Target: DUF4911 domain-containing protein, from a Deltaproteobacteria bacterium.

Target sequence: MSAGRDEVVEIHLELPPGDIAYVKFIVESYEGIGVMRTIDRAAARVVLIVAADFERDARAILESLRHEVPWEEIPSSGGGG

Starting antibody, heavy and light variable domains: VH: QVQLQESGAEVMKPGASVKISCKATGYTFTKYYIEWVKQRPGHGLEWIGEIYPGDGETYYNEKFKGKATFTADTSSNTAYMQLSSLTSEDSAVYYCARTHLRKSYWGQGTTLTVSS VL: DIELTQSPATLSVTPGDSVSLSCRASQSVNEYLHWYQQKSHESPRLLIKYAYLSLSGIPSRFSGSGSGTDFTLSINSVETEDFGMYFCQQADDEESTFGGGTKLEIK

Everything here about structure and binding is computed, not measured: the rankings are in silico predictions taken from a model's own score of the interface. Residues are numbered sequentially along each chain.

## Mutant 1: light D92F

Q: Asp92 sits in CDR-L3 of the light chain. What happens when D92F swaps its acid for an aromatic ring?

A: The mutant ranks level with the starting antibody, which stays the working design. Light Asp92 lies at the margin, only lightly touching the target's Asp40 and Arg45, and Phe92 does the same. Elsewhere, heavy Tyr33 loses its contact with target Arg41, and light Asn30 loses a hydrogen bond to the backbone of target Gly78. Probably little changes because so little rests on this side chain.

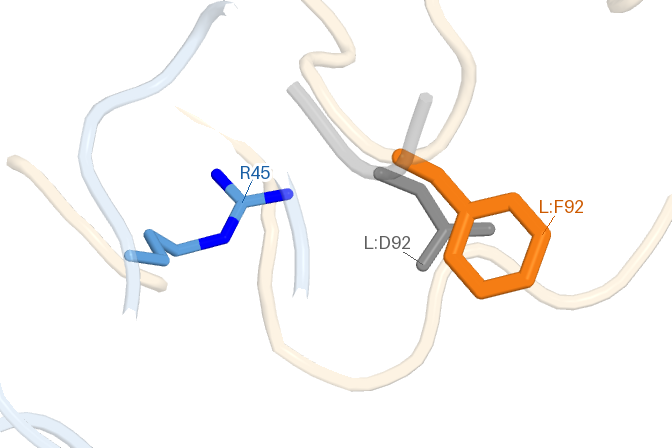
Light D92F in close-up, with the old side chain in gray, the new one in orange and the target's Arg45 in blue. In every panel, a dashed line is a polar contact in that particular model; a bond that most other predictions lack is treated as absent in the text.

## Mutant 2: heavy K31Y / light N30T

Q: Two mutations come together: K31Y in CDR-H1 of the heavy chain and N30T in CDR-L1 of the light chain. How does the pair compare with the working design?

A: It is predicted to destabilize the complex badly, so the working design is unchanged. There, heavy Lys31 packs against target Asp19 and forms a salt bridge with it, while light Asn30 touches target Ser77 and hydrogen-bonds to the backbone of Gly78. The model cannot place the mutant with confidence, so no new contacts can be read. Tyrosine has no positive charge to offer Asp19, which may contribute, but the pair does not show which mutation does the harm.

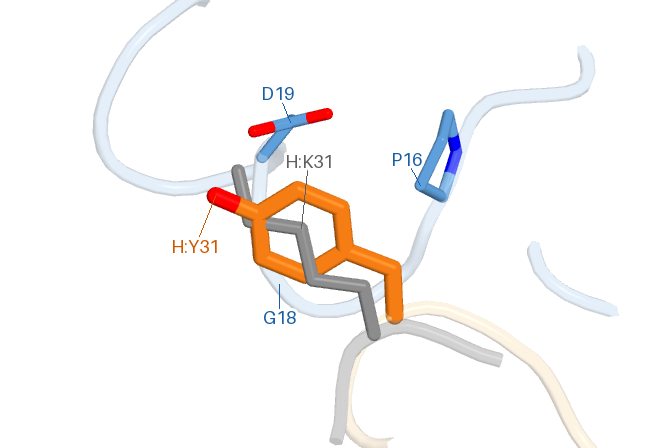
Heavy K31Y in close-up, laid onto the earlier design's pose, with the target's Pro16, Gly18 and Asp19.

## Mutant 3: light Y32L

Q: Tyr32 is in CDR-L1 of the light chain. Does Y32L, which removes both ring and hydroxyl, alter the ranking?

A: Hardly: predicted affinity is about the same, and the working design stays as it was. Light Tyr32 packs on target Arg45 and hydrogen-bonds to target Ser77. Leu32 keeps the first contact and loses the second. Two other light-chain hydrogen bonds also go, from Asn30 to the backbone of Gly78 and from the backbone of Ala91 to Arg45, while heavy Tyr52 gains a contact with target Arg41. The preserved packing on Arg45 may be what matters most here.

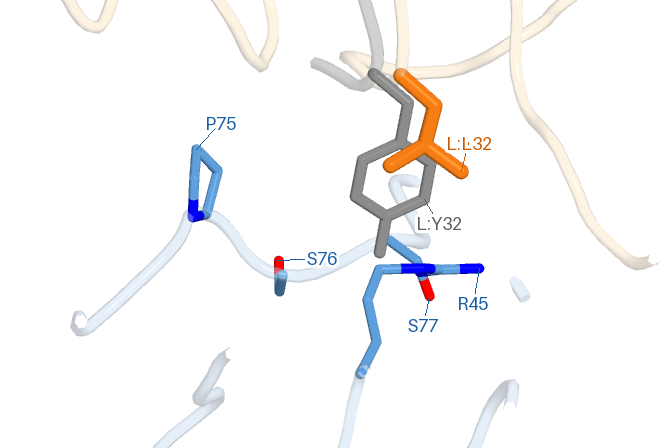
Light Y32L in close-up, with the target's Arg45, Pro75, Ser76 and Ser77.

## Mutant 4: heavy Y59P / light S28E

Q: Y59P in CDR-H2 of the heavy chain is joined by S28E in CDR-L1 of the light chain. Where does this mutant rank?

A: It neither gains nor loses noticeably in the prediction, and the working design is kept. Heavy Tyr59 packs on target Ala42, a contact that Pro59 does not hold. Light residue 28 has no steady target contact as serine or as glutamate. Light Asn30 again loses its bond to Gly78, but heavy Tyr52 now reaches Arg41 and light Leu53 packs on target Pro75. Those new contacts may offset the losses.

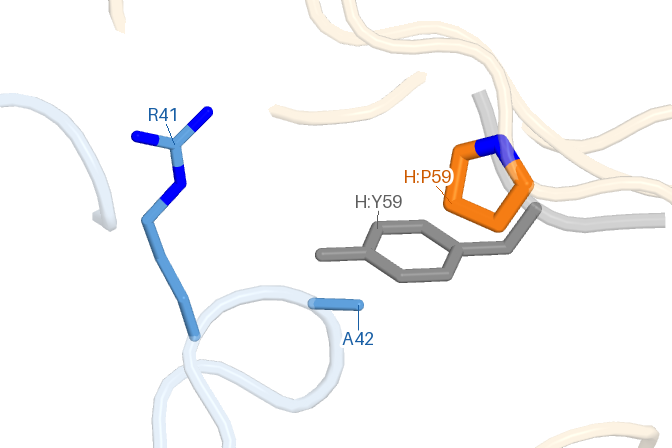
Heavy Y59P in close-up, with the target's Arg41 and Ala42.

## Mutant 5: light Y32F / light D92F

Q: Both mutations are in the light chain: Y32F in CDR-L1 and D92F in CDR-L3. Does the pair move the ranking?

A: No real change is predicted, so nothing is carried forward. Phe32 still packs on target Arg45 and also touches Ser77, though the hydrogen bond Tyr32 made to Ser77 is gone. Phe92 only grazes Arg45. Light Asn30 loses its contacts with Ser77 and Gly78. As with leucine at position 32, a nonpolar side chain seems able to cover Arg45 without the hydroxyl.

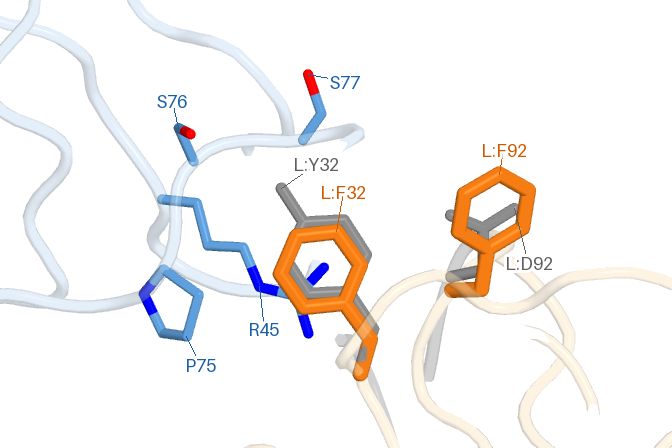
Light Y32F and D92F in close-up, with the target's Arg45, Pro75, Ser76 and Ser77.

## Mutant 6: heavy Y33W / light Y50A

Q: Y33W enlarges an aromatic residue in CDR-H1 of the heavy chain, while Y50A cuts one down in CDR-L2 of the light chain. What does the model predict?

A: The mutant ranks far lower, and the working design stands. Heavy Tyr33 packs on target Pro17, Arg41 and Ala42 and hydrogen-bonds to the backbone of Arg41. Light Tyr50 hydrogen-bonds to target Glu14 and packs on Glu14, Arg45, Ile74 and Pro75. The mutant has no reliable predicted pose. Alanine is too small to replace Tyr50's broad contact, a likely cost, though Y33W could also be to blame.

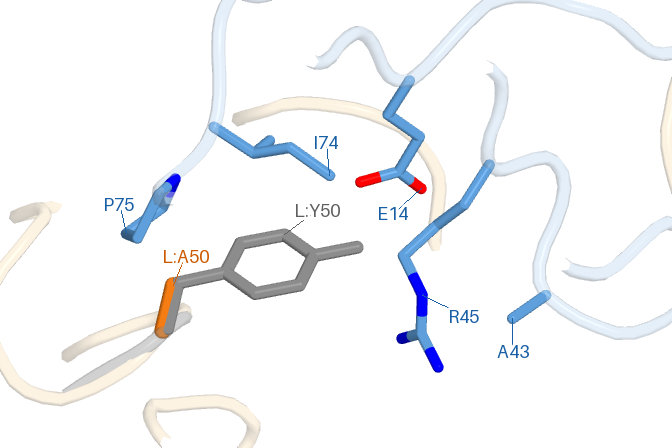
Light Y50A in close-up, laid onto the earlier design's pose, with the target's Glu14, Ala43, Arg45, Ile74 and Pro75.

## Mutant 7: heavy L101K / light Y52R

Q: Two positively charged residues arrive at once: L101K in CDR-H3 of the heavy chain and Y52R in CDR-L2 of the light chain. How do they fare?

A: They underperform the working design in silico by a wide margin and are dropped. Heavy Leu101 packs on target Glu14, Leu15, Pro16, Pro70, Trp71 and Glu72, and its backbone hydrogen-bonds to Glu14. Light Tyr52 packs on target Pro75. The mutant's pose is too uncertain to show what replaces these contacts. A charged lysine probably suits the largely nonpolar surroundings of Leu101 poorly, but the two mutations are not separated.

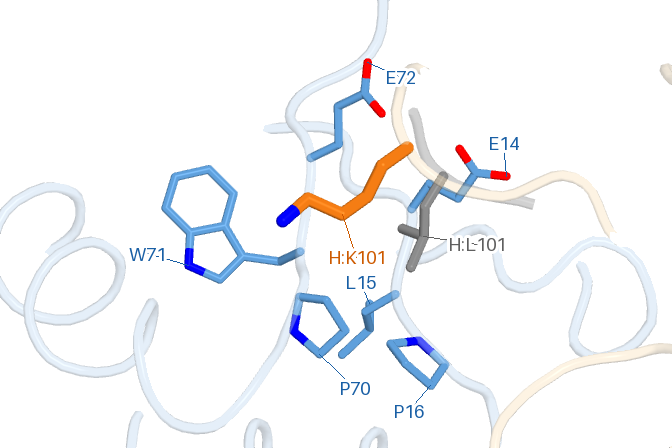
Heavy L101K in close-up, with the target's Glu14, Leu15, Pro16, Pro70, Trp71 and Glu72.

## Mutant 8: heavy Y32L / light Y50A

Q: Y50A in the light chain returns, now beside Y32L in CDR-H1 of the heavy chain. Does the new partner give a different ranking?

A: Predicted affinity falls steeply, and the working design remains. Heavy Tyr32 packs on target Pro16, a small contact next to the wide one made by light Tyr50. Once more the model settles on no trustworthy pose. Both mutants containing Y50A rank far lower, which fits a need for a large side chain there, yet neither tests that mutation alone.

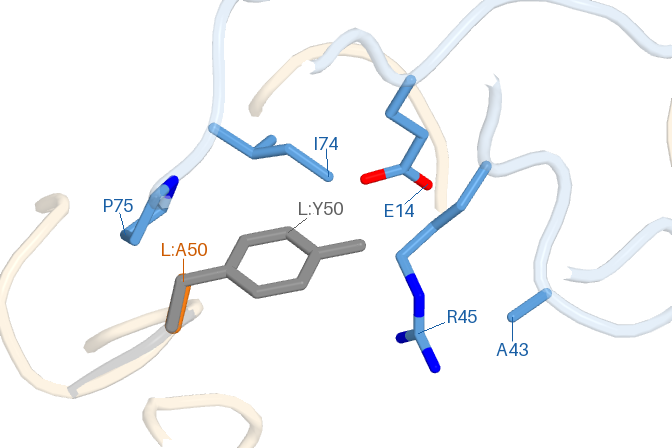
Light Y50A in close-up, laid onto the earlier design's pose, with the target's Glu14, Ala43, Arg45, Ile74 and Pro75.

## Mutant 9: light S28Y

Q: S28Y puts a large aromatic residue in CDR-L1 of the light chain. Does the extra size count?

A: Not measurably in the prediction; the mutant ties with the working design, which is retained. Light Ser28 has no steady contact with the target, and Tyr28 merely grazes target Gly79. Light Leu53 also picks up packing on target Pro75. Position 28 is probably too peripheral for added size to help much.

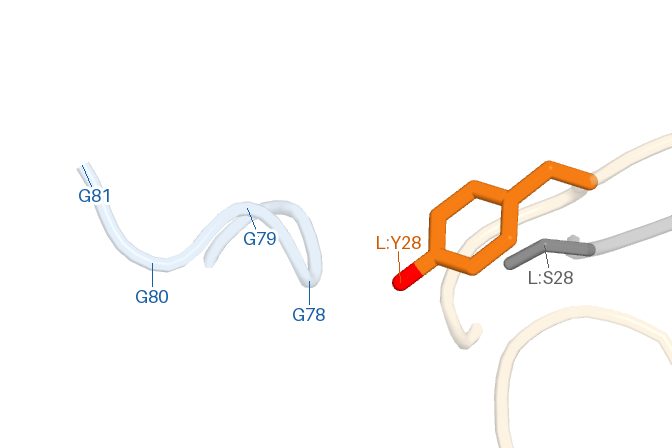
Light S28Y in close-up, with the target's Gly78, Gly79, Gly80 and Gly81.

## Mutant 10: heavy D55E / light D92K

Q: D55E lengthens an acid in CDR-H2 of the heavy chain, and D92K reverses a charge in CDR-L3 of the light chain. Where does the pair land?

A: It comes out ahead in the prediction, so both mutations are carried forward in a new working design. Heavy Glu55 keeps the salt bridge that Asp55 made with target Arg41. Light Lys92, like Asp92, only brushes Asp40 and Arg45. Heavy Lys31 loses some packing on Asp19, and light Asn30 its bond to Gly78. These contacts do not explain the gain, nor can it be credited to either mutation.

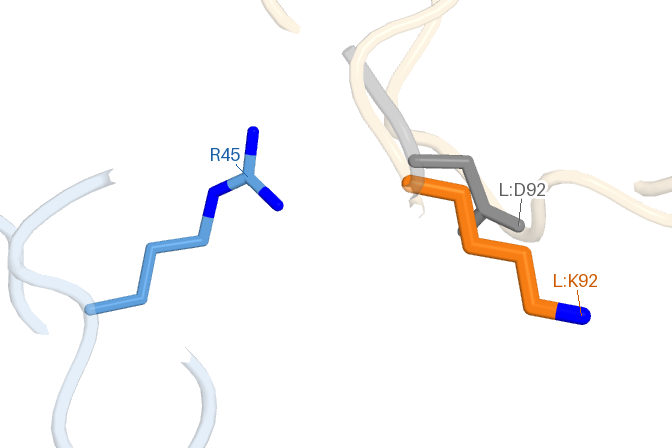
Light D92K in close-up, with the target's Arg45.

## Mutant 11: light A91S

Q: A91S adds a single hydroxyl in CDR-L3 of the light chain. What does that do to the new working design?

A: It is predicted to stabilize the complex, and A91S joins heavy D55E and light D92K in the working design. The backbone of light residue 91 hydrogen-bonds to target Arg45 before and after the change. Ser91 makes a further hydrogen bond to Arg45, which alanine's side chain cannot. That added polar contact is the likely source of the gain, and here only one mutation is in play.

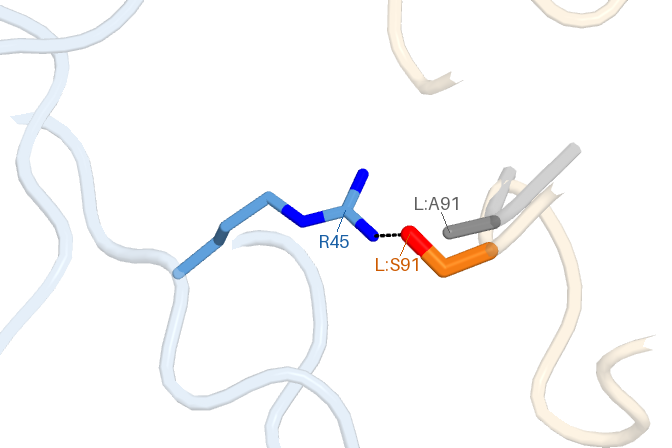
Light A91S in close-up, with the target's Arg45.

## Mutant 12: light L53K

Q: L53K replaces a greasy side chain in CDR-L2 of the light chain with a charged one. How does it rank?

A: Far lower, so Leu53 stays. Light Leu53 packs on target Pro75; Lys53 instead hydrogen-bonds to the backbone of target Glu73. Light Tyr32 and heavy Lys31 also gain contacts, but heavy Leu101 loses its packing on Trp71 and Glu72, and light Tyr50 its hydrogen bond to Arg45. The new polar contacts apparently do not repay the lost nonpolar ones.

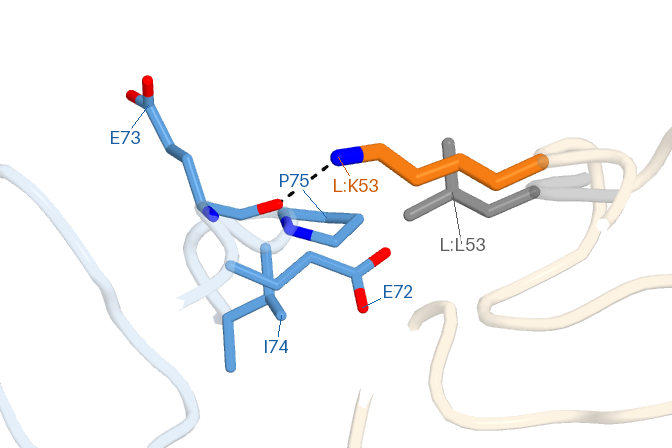
Light L53K in close-up, with the target's Glu72, Glu73, Ile74 and Pro75.

## Mutant 13: heavy E50L

Q: E50L turns an acid in CDR-H2 of the heavy chain into a nonpolar residue. Does the working design tolerate it?

A: The complex is predicted to be strongly destabilized, and the mutation is not kept. Heavy residue 50 itself only skims target Ala42, as glutamate or as leucine, so its own contacts do not explain the drop. The visible damage is next door: heavy Tyr33 loses its packing on Pro17 and Ala42 and its hydrogen bond to the backbone of Arg41. Glu50 may therefore matter indirectly.

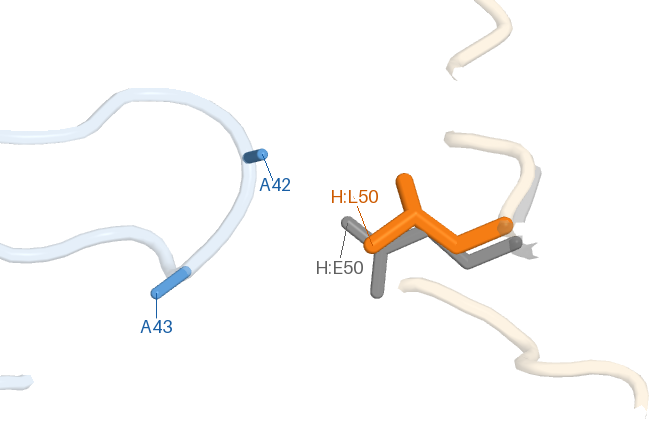
Heavy E50L in close-up, with the target's Ala42 and Ala43.

## Mutant 14: light L53H

Q: Position 53 of the light chain is changed again, this time by L53H. Does histidine suit it?

A: The mutant comes out behind the working design, though not as far behind as L53K. His53 has no steady contact with the target, so the packing on Pro75 is lost. Light Lys49 also loses its salt bridge with target Glu14, and light Tyr50 its packing on and hydrogen bond to Arg45. Histidine, more polar than leucine, is probably a poorer partner for Pro75.

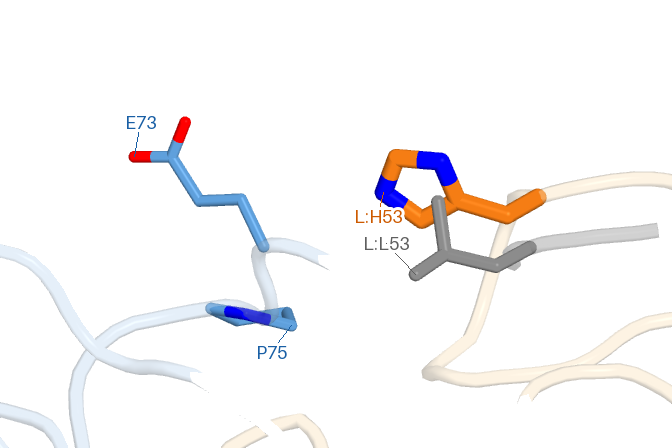
Light L53H in close-up, with the target's Glu73 and Pro75.

## Mutant 15: heavy Y59W / light Y32R

Q: Y59W in CDR-H2 of the heavy chain is paired with Y32R in CDR-L1 of the light chain. What is the predicted effect?

A: The pair falls far behind in silico, and the working design is unchanged. Heavy Trp59 packs on target Arg41 as well as Ala42. Light Arg32 still packs on target Arg45 and hydrogen-bonds to the backbone of Pro75, but it brings one positive charge close to another. That repulsion is a plausible cost, though Y59W is not cleared. Heavy Tyr52 and Glu57 also lose packing, on Gly18 and Arg41.

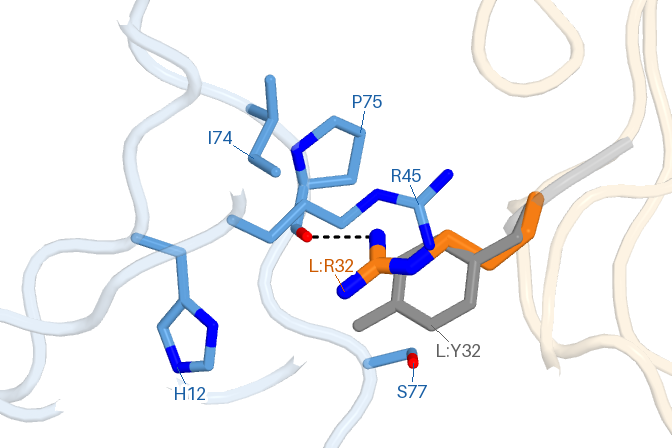
Light Y32R in close-up, with the target's His12, Arg45, Ile74, Pro75 and Ser77.

## Mutant 16: heavy Y59R

Q: Y59R places a positive charge in CDR-H2 of the heavy chain. Does it improve on tyrosine?

A: It ranks lower, and Tyr59 is retained. Arg59 gains a salt bridge with target Asp40 but gives up the packing on Ala42. Heavy Lys31 and His100 pick up contacts, while heavy Tyr33 loses its hydrogen bond to the backbone of Arg41 and heavy Glu57 its packing on that residue. An added positive charge near Arg41 may cancel what the salt bridge brings.

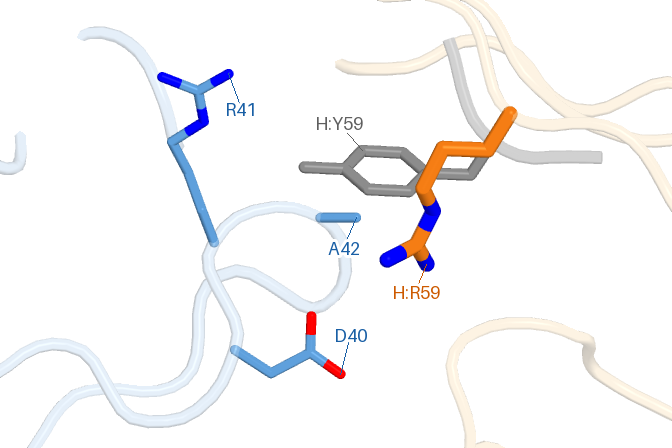
Heavy Y59R in close-up, with the target's Asp40, Arg41 and Ala42.

## The best design

Q: Which design ranks highest overall?

A: The one carrying heavy D55E with light D92K and A91S. It ranks higher than the starting antibody, and its predicted interface is held with moderate confidence.

Final sequence, heavy and light variable domains: VH: QVQLQESGAEVMKPGASVKISCKATGYTFTKYYIEWVKQRPGHGLEWIGEIYPGEGETYYNEKFKGKATFTADTSSNTAYMQLSSLTSEDSAVYYCARTHLRKSYWGQGTTLTVSS VL: DIELTQSPATLSVTPGDSVSLSCRASQSVNEYLHWYQQKSHESPRLLIKYAYLSLSGIPSRFSGSGSGTDFTLSINSVETEDFGMYFCQQSKDEESTFGGGTKLEIK

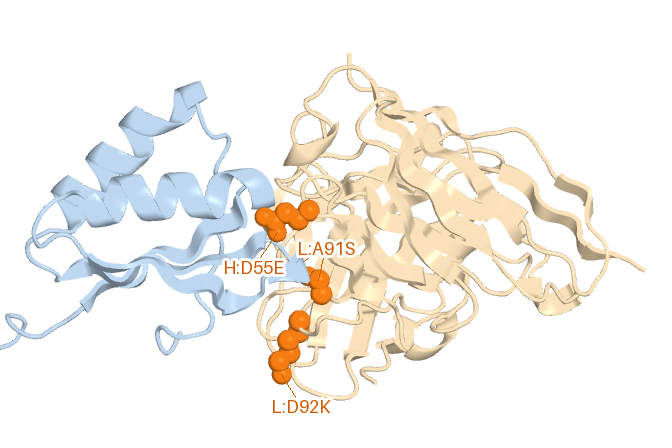
The whole final complex, with the target in pale blue, the binder in pale orange and the side chains that differ from the start as orange spheres.

## What this target wants from a binder

Q: Which positions carry the interface, and what should each hold?

A: The predictions favor a nonpolar residue at light 53, against target Pro75; lysine and histidine each rank lower there on their own. They favor serine at light 91, facing Arg45, and glutamate at heavy 50, where leucine alone ranks far lower.

Other lessons are less certain, because mutations came together. Heavy Leu101 appears to suit its largely nonpolar surroundings, light Tyr50 its broad contact, and heavy Lys31 its partner Asp19. An acid at heavy 55 pairs with Arg41 as either aspartate or glutamate. Light 32 accepts leucine, and phenylalanine in a pair, while arginine appears only in a pair that fares badly. Heavy 59 is best left as tyrosine: arginine ranks lower, although proline passes in a pair. Light 28 and 92 look tolerant.

Q: What should be avoided?

A: New positive charge beside Arg41 or Arg45 is a risk, though light Lys92, at the margin, sits in a design that ranks higher. The predictions also warn against trading nonpolar packing for a single new polar contact.